Nanobody edits against a Pseudomonas peptidase inhibitor I78 family protein

Target, a peptidase inhibitor I78 family protein from Pseudomonas: MQSRLLLTATLLALLAGCASQPAERPGAQACNATRLAHLVGRMPDEATLEKARQQANAERVRVVAPGMVVTLEYDAQRLTLYTDEQGRIKLISCG

Starting nanobody, numbered sequentially along the chain: EVQLQASGGGFVQPGGSLRLSCAASGSLDLYPGVGWFRQAPGKEREFVSAIHLYIPGSSYYADSVKGRFTISRDNSKNTVYLQMNSLRAEDTATYYCAPSNDGDLRGKPDYWGQGTQVTVSS

Predicted structure:
């Protein structure tokens, strides 16, 4: 009986001390495009887009071609791939 | 690495105008945007304006400068401009330009070059 109470109190204290875990830092899982430069020059086919989204830790992905009218709002969970006139990936960024 | 150089500062009376230039030493197409920031003595650097390099017509302004300042780019010269009209004493600051780190064009860059001084006084 006493050892069970000590173990439960210790677990509660550890959980309280773990309140500083990454779950309190939601920005640590925000979209990050810094490792995607190797995709520049490729065609943004479906497989490439899904891999890029996953590698960037993004919830959404969009492709923006020259002259497209798109919304201007910043979306921290969206990966945007800008293409050149030939449809090849030119720049990749979050937002 | 692209280096950005701000120029065009000077002395001007209240109500006057200045045009700042931000010239890039290399290709800007590695960045989603270019921003202008300023720092008055004793204050932190603050966002002034930004232009998106891939989304036409996409310009952003701090509330304090809306309607008075206009950001633009010259595609042929790899240069971004800040036209400053109706200048006020509170616009006195060192002005800096820098490429954006990501799609958040209002975010502070990690590094920026030398600025250009704008002084508005009677």
């Amino acid at each position: 009986m006493q050892s069970r109470l000590l173990l439960t109190a210790t677990l509660l204290a550890l959980l309280a001390g773990c309140a500083s875990q990454p779950a309190e830092r939601p920005g640590a899982q925000a979209c990050n495009a810094t490792r995607l430069a190797h995709l520049v020059g490729r065609m943004p086919d479906e497989a490439t887009l899904e891999k890029a989204r996953q590698q960037a830790n993004a919830e959404r992905v969009r492709v923006v071609a020259p002259g497209m009218v798109v919304t201007l709002e910043y979306d921290a969970q969206r990966l945007t791939l800008y293409t050149d006139e030939q449809g090849r990936i030119k720049l990749i960024s979050c937002g | 690495e692209v280096q950005l150089q701000a120029s065009g500062g000077g002395f001007v009376q209240p109500g006057g105008s200045l045009r700042l230039s931000c010239a890039a030493s290399g290709s800007l197409d590695l960045y989603p945007g270019v921003g202008w920031f300023r720092q008055a003595p004793g204050k932190e650097r603050e966002f002034v304006s930004a232009i998106h390099l891939y989304i036409p017509g996409s310009s952003y302004y701090a509330d304090s400068v809306k309607g008075r300042f206009t950001i633009s780019r010259d595609n042929s010269k790899n240069t971004v401009y800040l036209q400053m009209n109706s200048l006020r004493a509170e616009d006195t600051a060192t002005y800096y330009c820098a490429p954006s780190n990501d799609g958040d064009l209002r975010g502070k860059p990690d590094y920026w070059g030398q600025g250009t001084q704008v002084t508005v006084s009677s």

All structures and binding effects here are predicted by computation rather than measured.

Trial 1 alters the binder by D29->Y in CDR1 and D104->Y in CDR3. D29 forms a salt bridge with target K90, and D104 rests against target Y74. The predicted grip loosens, so the starting design remains the incumbent. No reliable pose emerges. Losing the charge pair is a plausible cost, though the edits cannot be judged separately.

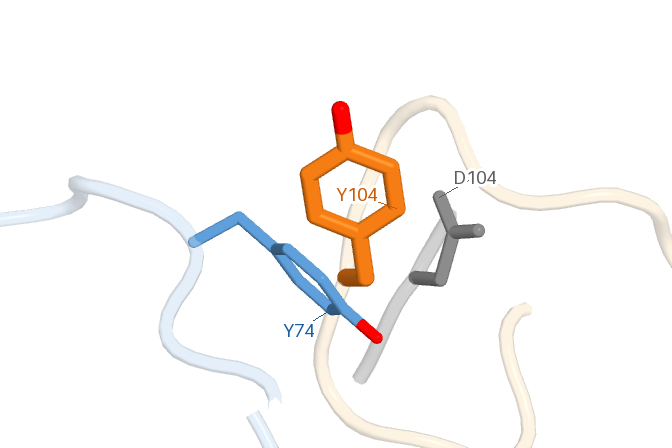
D104->Y beside target Y74, with the old side chain gray, the new one orange and the target blue. In every panel, a dashed line is a polar contact in that particular model; some don't hold up in repeat predictions, and the text doesn't count them.

Trial 2 makes Y54->W in CDR2, where the tyrosine lies against target Y82, K90 and L91. The edit weakens predicted affinity. The binder's placement is uncertain, and the larger ring may fit poorly with the surrounding loops as they stand.

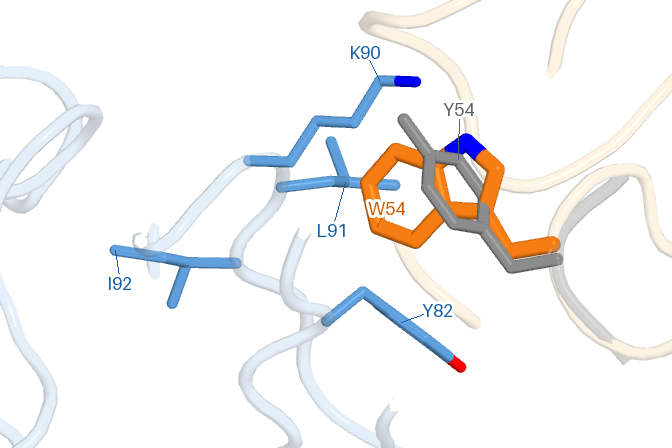
Y54->W laid onto the incumbent's pose, near target Y82, K90 and L91.

Trial 3 makes I55->M in CDR2, replacing a side chain nestled against target V70 and L72. The model gives impaired binding. With no dependable pose, one can only infer that this hydrophobic patch prefers branched isoleucine to longer, more flexible methionine.

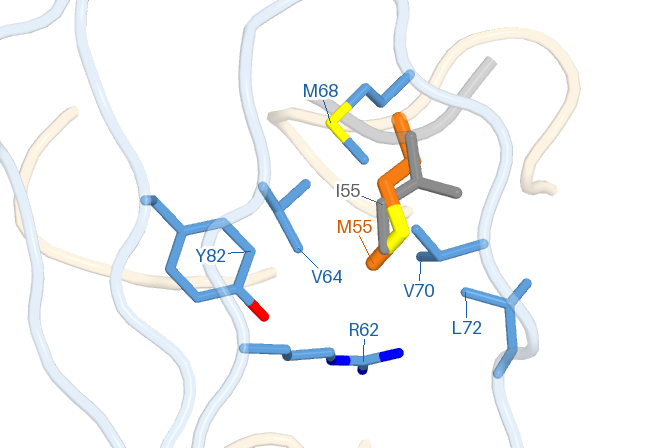
I55->M among target V64, M68, V70 and L72.

Trial 4 alters CDR2 by S58->G, removing a side chain that leans on target L72. The predicted grip tightens, and this variant becomes the incumbent. G58 only grazes that leucine, so the gain may come from backbone freedom that lets the loop settle.

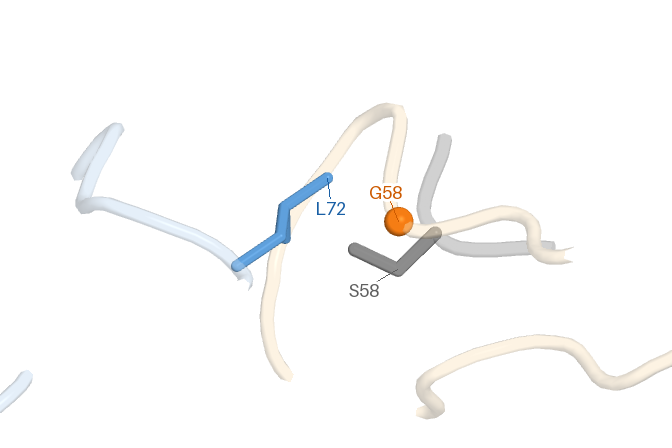
S58->G next to target L72.

Trial 5 makes N101->R at a CDR3 position with no lasting target contact. The edit lowers predicted affinity. The arginine finds no steady partner either and the pose shifts, but the contacts do not explain the loss.

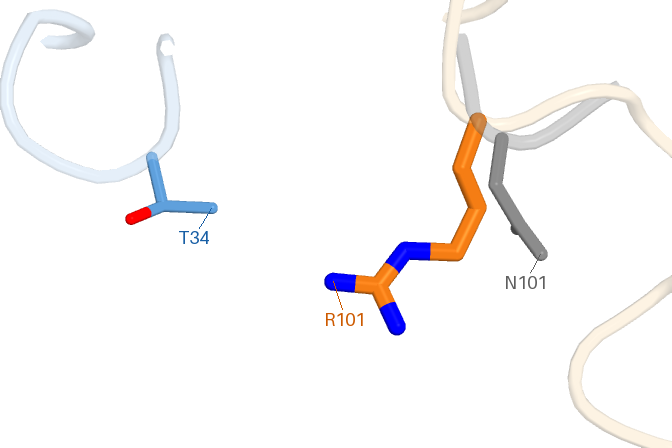
N101->R with target T34.

Trial 6 pairs Y54->F with D102->E. Binder Y54 sits on target Y82, K90 and L91, while D102 in CDR3 brushes target Y74, S93 and C94. Modelled binding is severely impaired, with no trustworthy pose. The missing hydroxyl, the longer acid or both could be responsible.

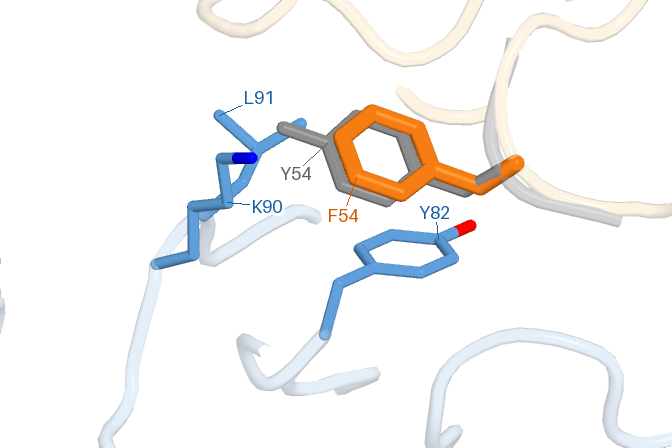
Y54->F beside target Y82, K90 and L91.

Trial 7 alters the binder by L30->T, P32->L and D104->L. In CDR1, L30 skims target L91 and P32 presses on it, while D104 meets target Y74. The predicted grip loosens greatly, and the pose is unresolved. Replacing both a hydrophobic leucine and a rigid proline may unsettle CDR1, though the CDR3 edit could also contribute.

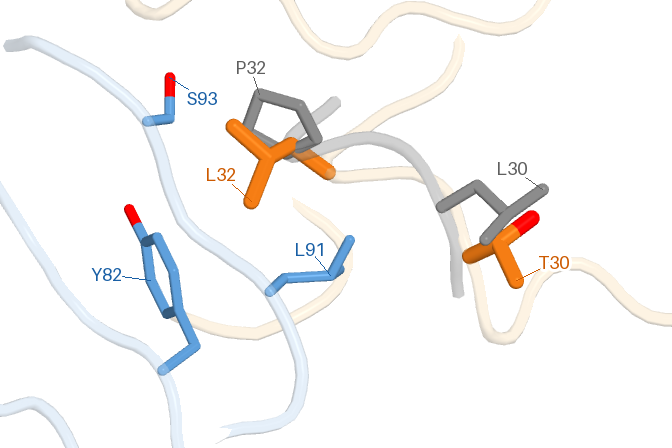
P32->L and L30->T near target Y82, L91 and S93.

Trial 8 combines Y31->H, I55->D and G103->R. Binder Y31 lightly touches target L91, I55 covers target V70 and L72, and G103 shares a backbone hydrogen bond with target C94. The set sharply weakens predicted affinity and leaves no clear pose. A charge on a hydrophobic patch and bulk where two backbones meet are both likely liabilities.

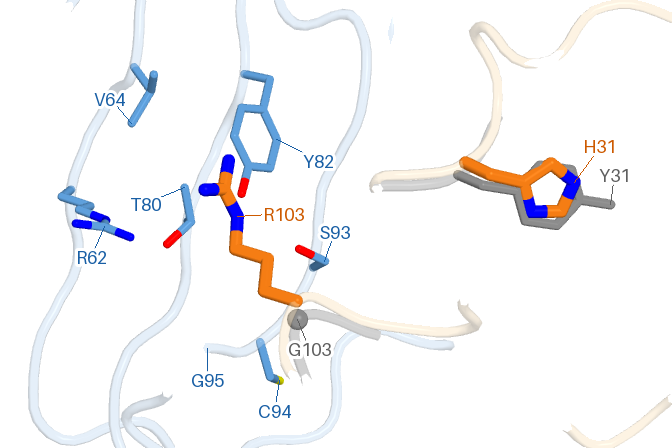
G103->R and Y31->H laid onto the incumbent's pose, near target Y82, S93 and C94.

Trial 9 makes D104->N and K108->I in CDR3. D104 lies against target Y74, and K108 has no stable contact. The model gives improved binding, and both edits enter the incumbent. N104 keeps the same contact and I108 gains none, so the contacts leave the gain unexplained. Each edit removes a charge, but neither is tested alone.

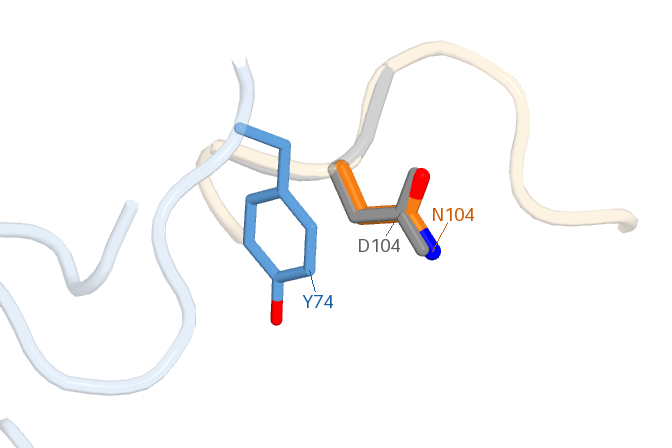
D104->N beside target Y74.

Trial 10 alters the new incumbent by Y54->W, again replacing the ring that meets target Y82, K90 and L91. The predicted grip is much looser, and no convincing pose is found. The changes at binder positions 58, 104 and 108 so far apparently do not help accommodate tryptophan.

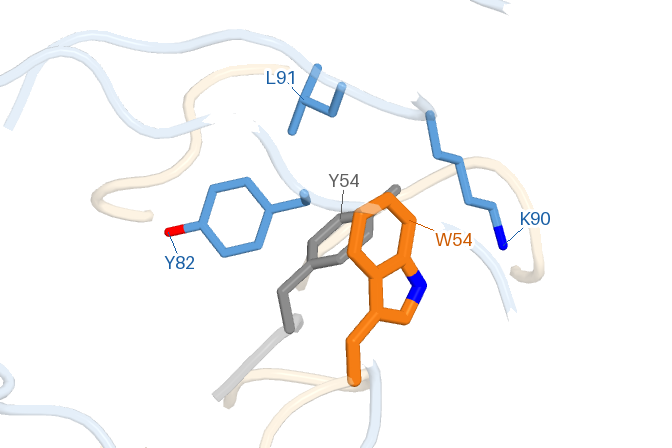
Y54->W with target Y82, K90 and L91.

Trial 11 combines Y31->L, P32->K and I55->F. Binder Y31 grazes target L91, P32 rests on it, and I55 contacts target V70 and L72. The edits greatly reduce predicted affinity, and placement is uncertain. Lysine may suit a nonpolar neighbour poorly, and phenylalanine may be the wrong shape for the isoleucine's site.

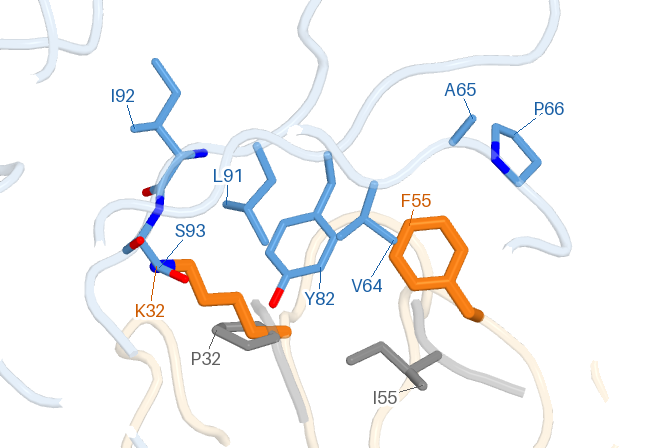
I55->F and P32->K laid onto the incumbent's pose, near target V64, P66, Y82 and L91.

Trial 12 makes D29->Y, L30->F and G58->S. Binder D29 pairs with target K90, while L30 and G58 brush target L91 and L72 respectively. Modelled binding is far poorer, with no reliable pose. The variant removes the salt bridge's acid and undoes the edit kept in trial 4, and both probably cost something.

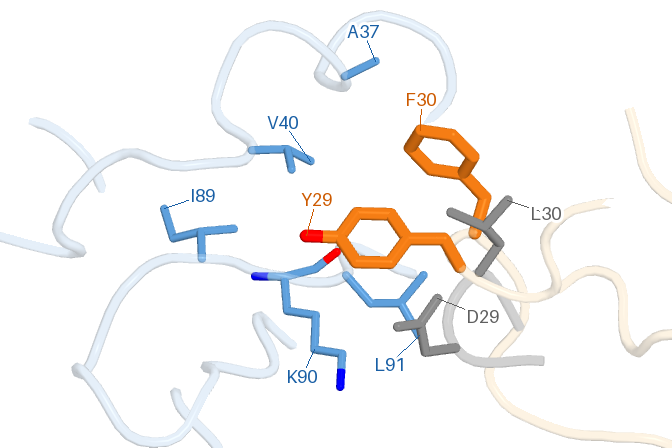
D29->Y and L30->F near target I89, K90 and L91.

Trial 13 alters the binder by P32->E, Y54->G and G57->P. P32 touches target L91, Y54 spans target Y82, K90 and L91, and G57 skims target L72. The predicted grip slackens greatly, and the pose is undetermined. Deleting the aromatic ring probably leaves a gap, and removing one proline while adding another may reshape both loops.

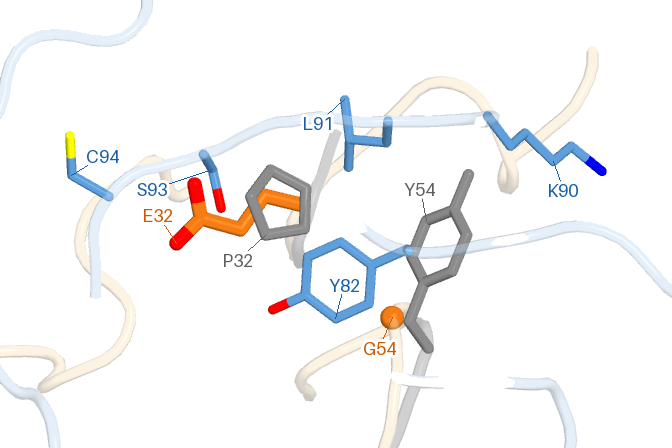
P32->E and Y54->G laid onto the incumbent's pose, near target Y82, K90, L91 and S93.

Trial 14 combines P32->V, Y54->W and N104->W. Binder P32 lies on target L91, Y54 on target Y82, K90 and L91, and N104 on target Y74. The set improves predicted affinity, and all three edits join the incumbent.

V32 lightly touches target Y82, L91 and S93, and W54 keeps the tyrosine's partners. W104 holds target Y74 and extends across target E24, R25 and P26. Elsewhere, binder D102 gains a salt bridge with target R25, and binder N101 and G103 gain backbone hydrogen bonds to target S93. The broad indole at 104 may anchor CDR3, and valine at 32 may make room for W54. Since Y54->W alone loses twice, its fit seems to depend on its companions, and no single edit can take the credit.

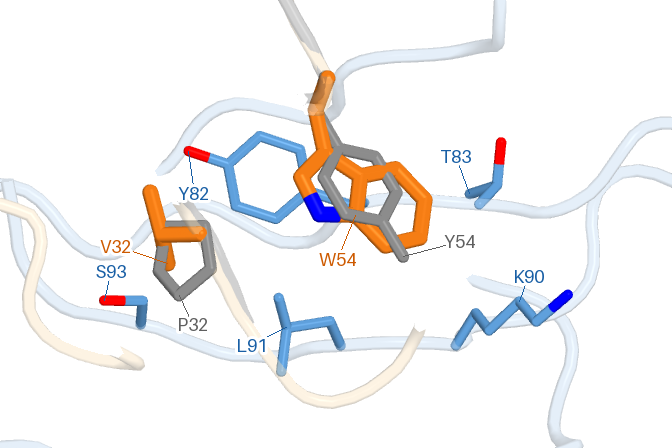
Y54->W and P32->V near target Y82, K90, L91 and S93, with the earlier binder laid onto the variant's pose.

Trial 15 makes G103->N and R106->L in CDR3. The backbone of G103 hydrogen bonds to target S93 and C94, and R106 just reaches target A23. The model gives severely impaired binding, and the pose shifts.

N103 keeps the bond to target S93 and adds one to target Y74, but only rests against target C94, whose backbone now pairs with binder W104. Binder L105 and L106 settle on target Y74, and binder V32 on target Y82. However, W104 leaves target R25 and P26, and binder D102 loses its salt bridge. The new contacts apparently do not repay those losses.

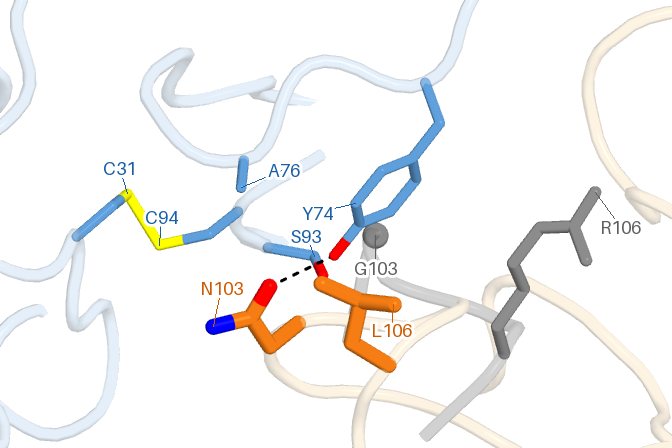
G103->N and R106->L near target Y74, S93 and C94, with the earlier binder laid onto the variant's pose.

Trial 16 alters the binder by G103->Y alone, at the glycine bonded to target S93 and C94. The predicted grip is far looser, and no credible pose results. A ring probably cannot fit where CDR3 runs so close to the target strand.

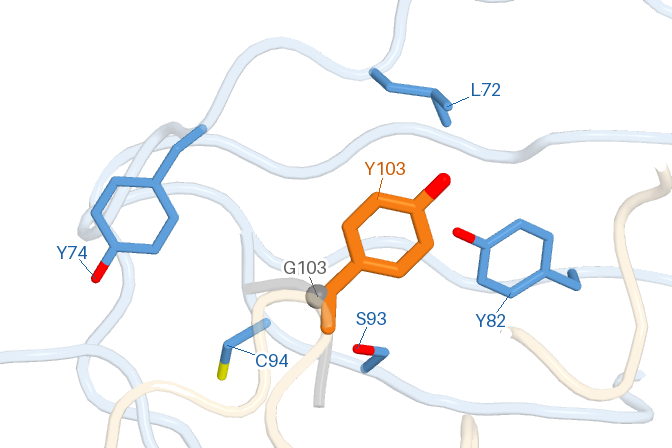
G103->Y among target Y74, Y82, S93 and C94.

Trial 17 makes G103->T, putting a smaller side chain at the same link to target S93 and C94. The edit sharply weakens predicted affinity, and the pose is again uncertain. Even modest bulk may be too much, or the loop may need backbone angles that favor glycine.

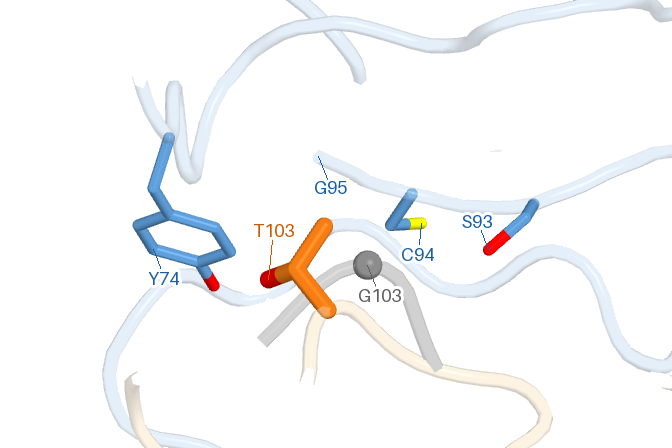
G103->T beside target Y74, S93 and C94.

Trial 18 makes L30->I and V32->K in CDR1. Both old residues graze target L91, and V32 also brushes target Y82 and S93. Modelled binding is greatly impaired, with no dependable pose. A charge beside a largely nonpolar surface seems the likelier cause, although it is not isolated.

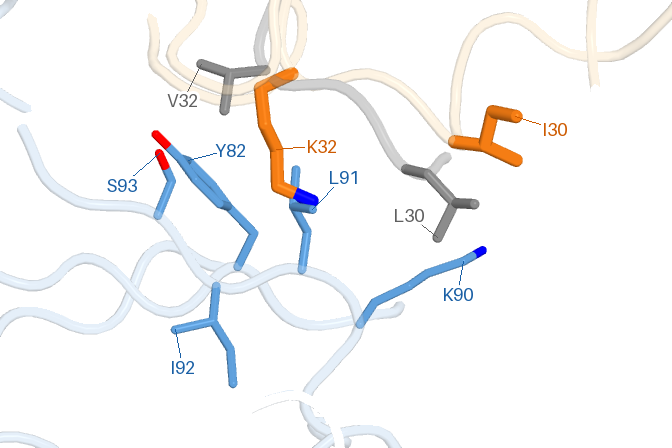
V32->K and L30->I laid onto the incumbent's pose, near target Y82, L91 and S93.

The best design overall is the incumbent from trial 14, which has a confidently modelled interface and is predicted to bind far better than the start. It carries P32->V, Y54->W, S58->G, D104->W (by way of asparagine) and K108->I.

Final nanobody: EVQLQASGGGFVQPGGSLRLSCAASGSLDLYVGVGWFRQAPGKEREFVSAIHLWIPGGSYYADSVKGRFTISRDNSKNTVYLQMNSLRAEDTATYYCAPSNDGWLRGIPDYWGQGTQVTVSS

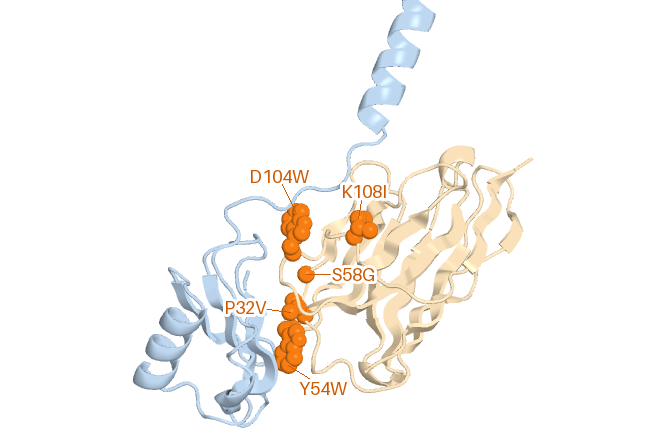
The whole final complex, with the target pale blue, the binder pale orange and side chains that differ from the start as orange spheres.

The predictions favor a binder that covers target Y82, K90 and L91 with an aromatic ring at position 54, supported by binder D29 in a salt bridge with target K90 and binder H52 hydrogen bonded to target Y82. Tryptophan at 54 is favored only in the company of binder V32 and W104, and tyrosine does better otherwise. At the target loop bearing V70 and L72, they favor a branched hydrophobic I55, glycine at 58, and framework Y60 hydrogen bonded to the backbone of target L72. In CDR3, they favor glycine at 103 bonding to target S93 and C94, a backbone bond from N101 to target S93, an acid at 102 facing target R25, and tryptophan at 104 spanning target Y74 and E24 to P26.

The predictions argue most clearly against adding a side chain at binder position 103, and also against methionine at 55 and arginine at 101. Removing the acid at 29, stripping the ring from 54 and placing a charge at 32 or 55 look unfavorable too, though that evidence comes only from combined edits.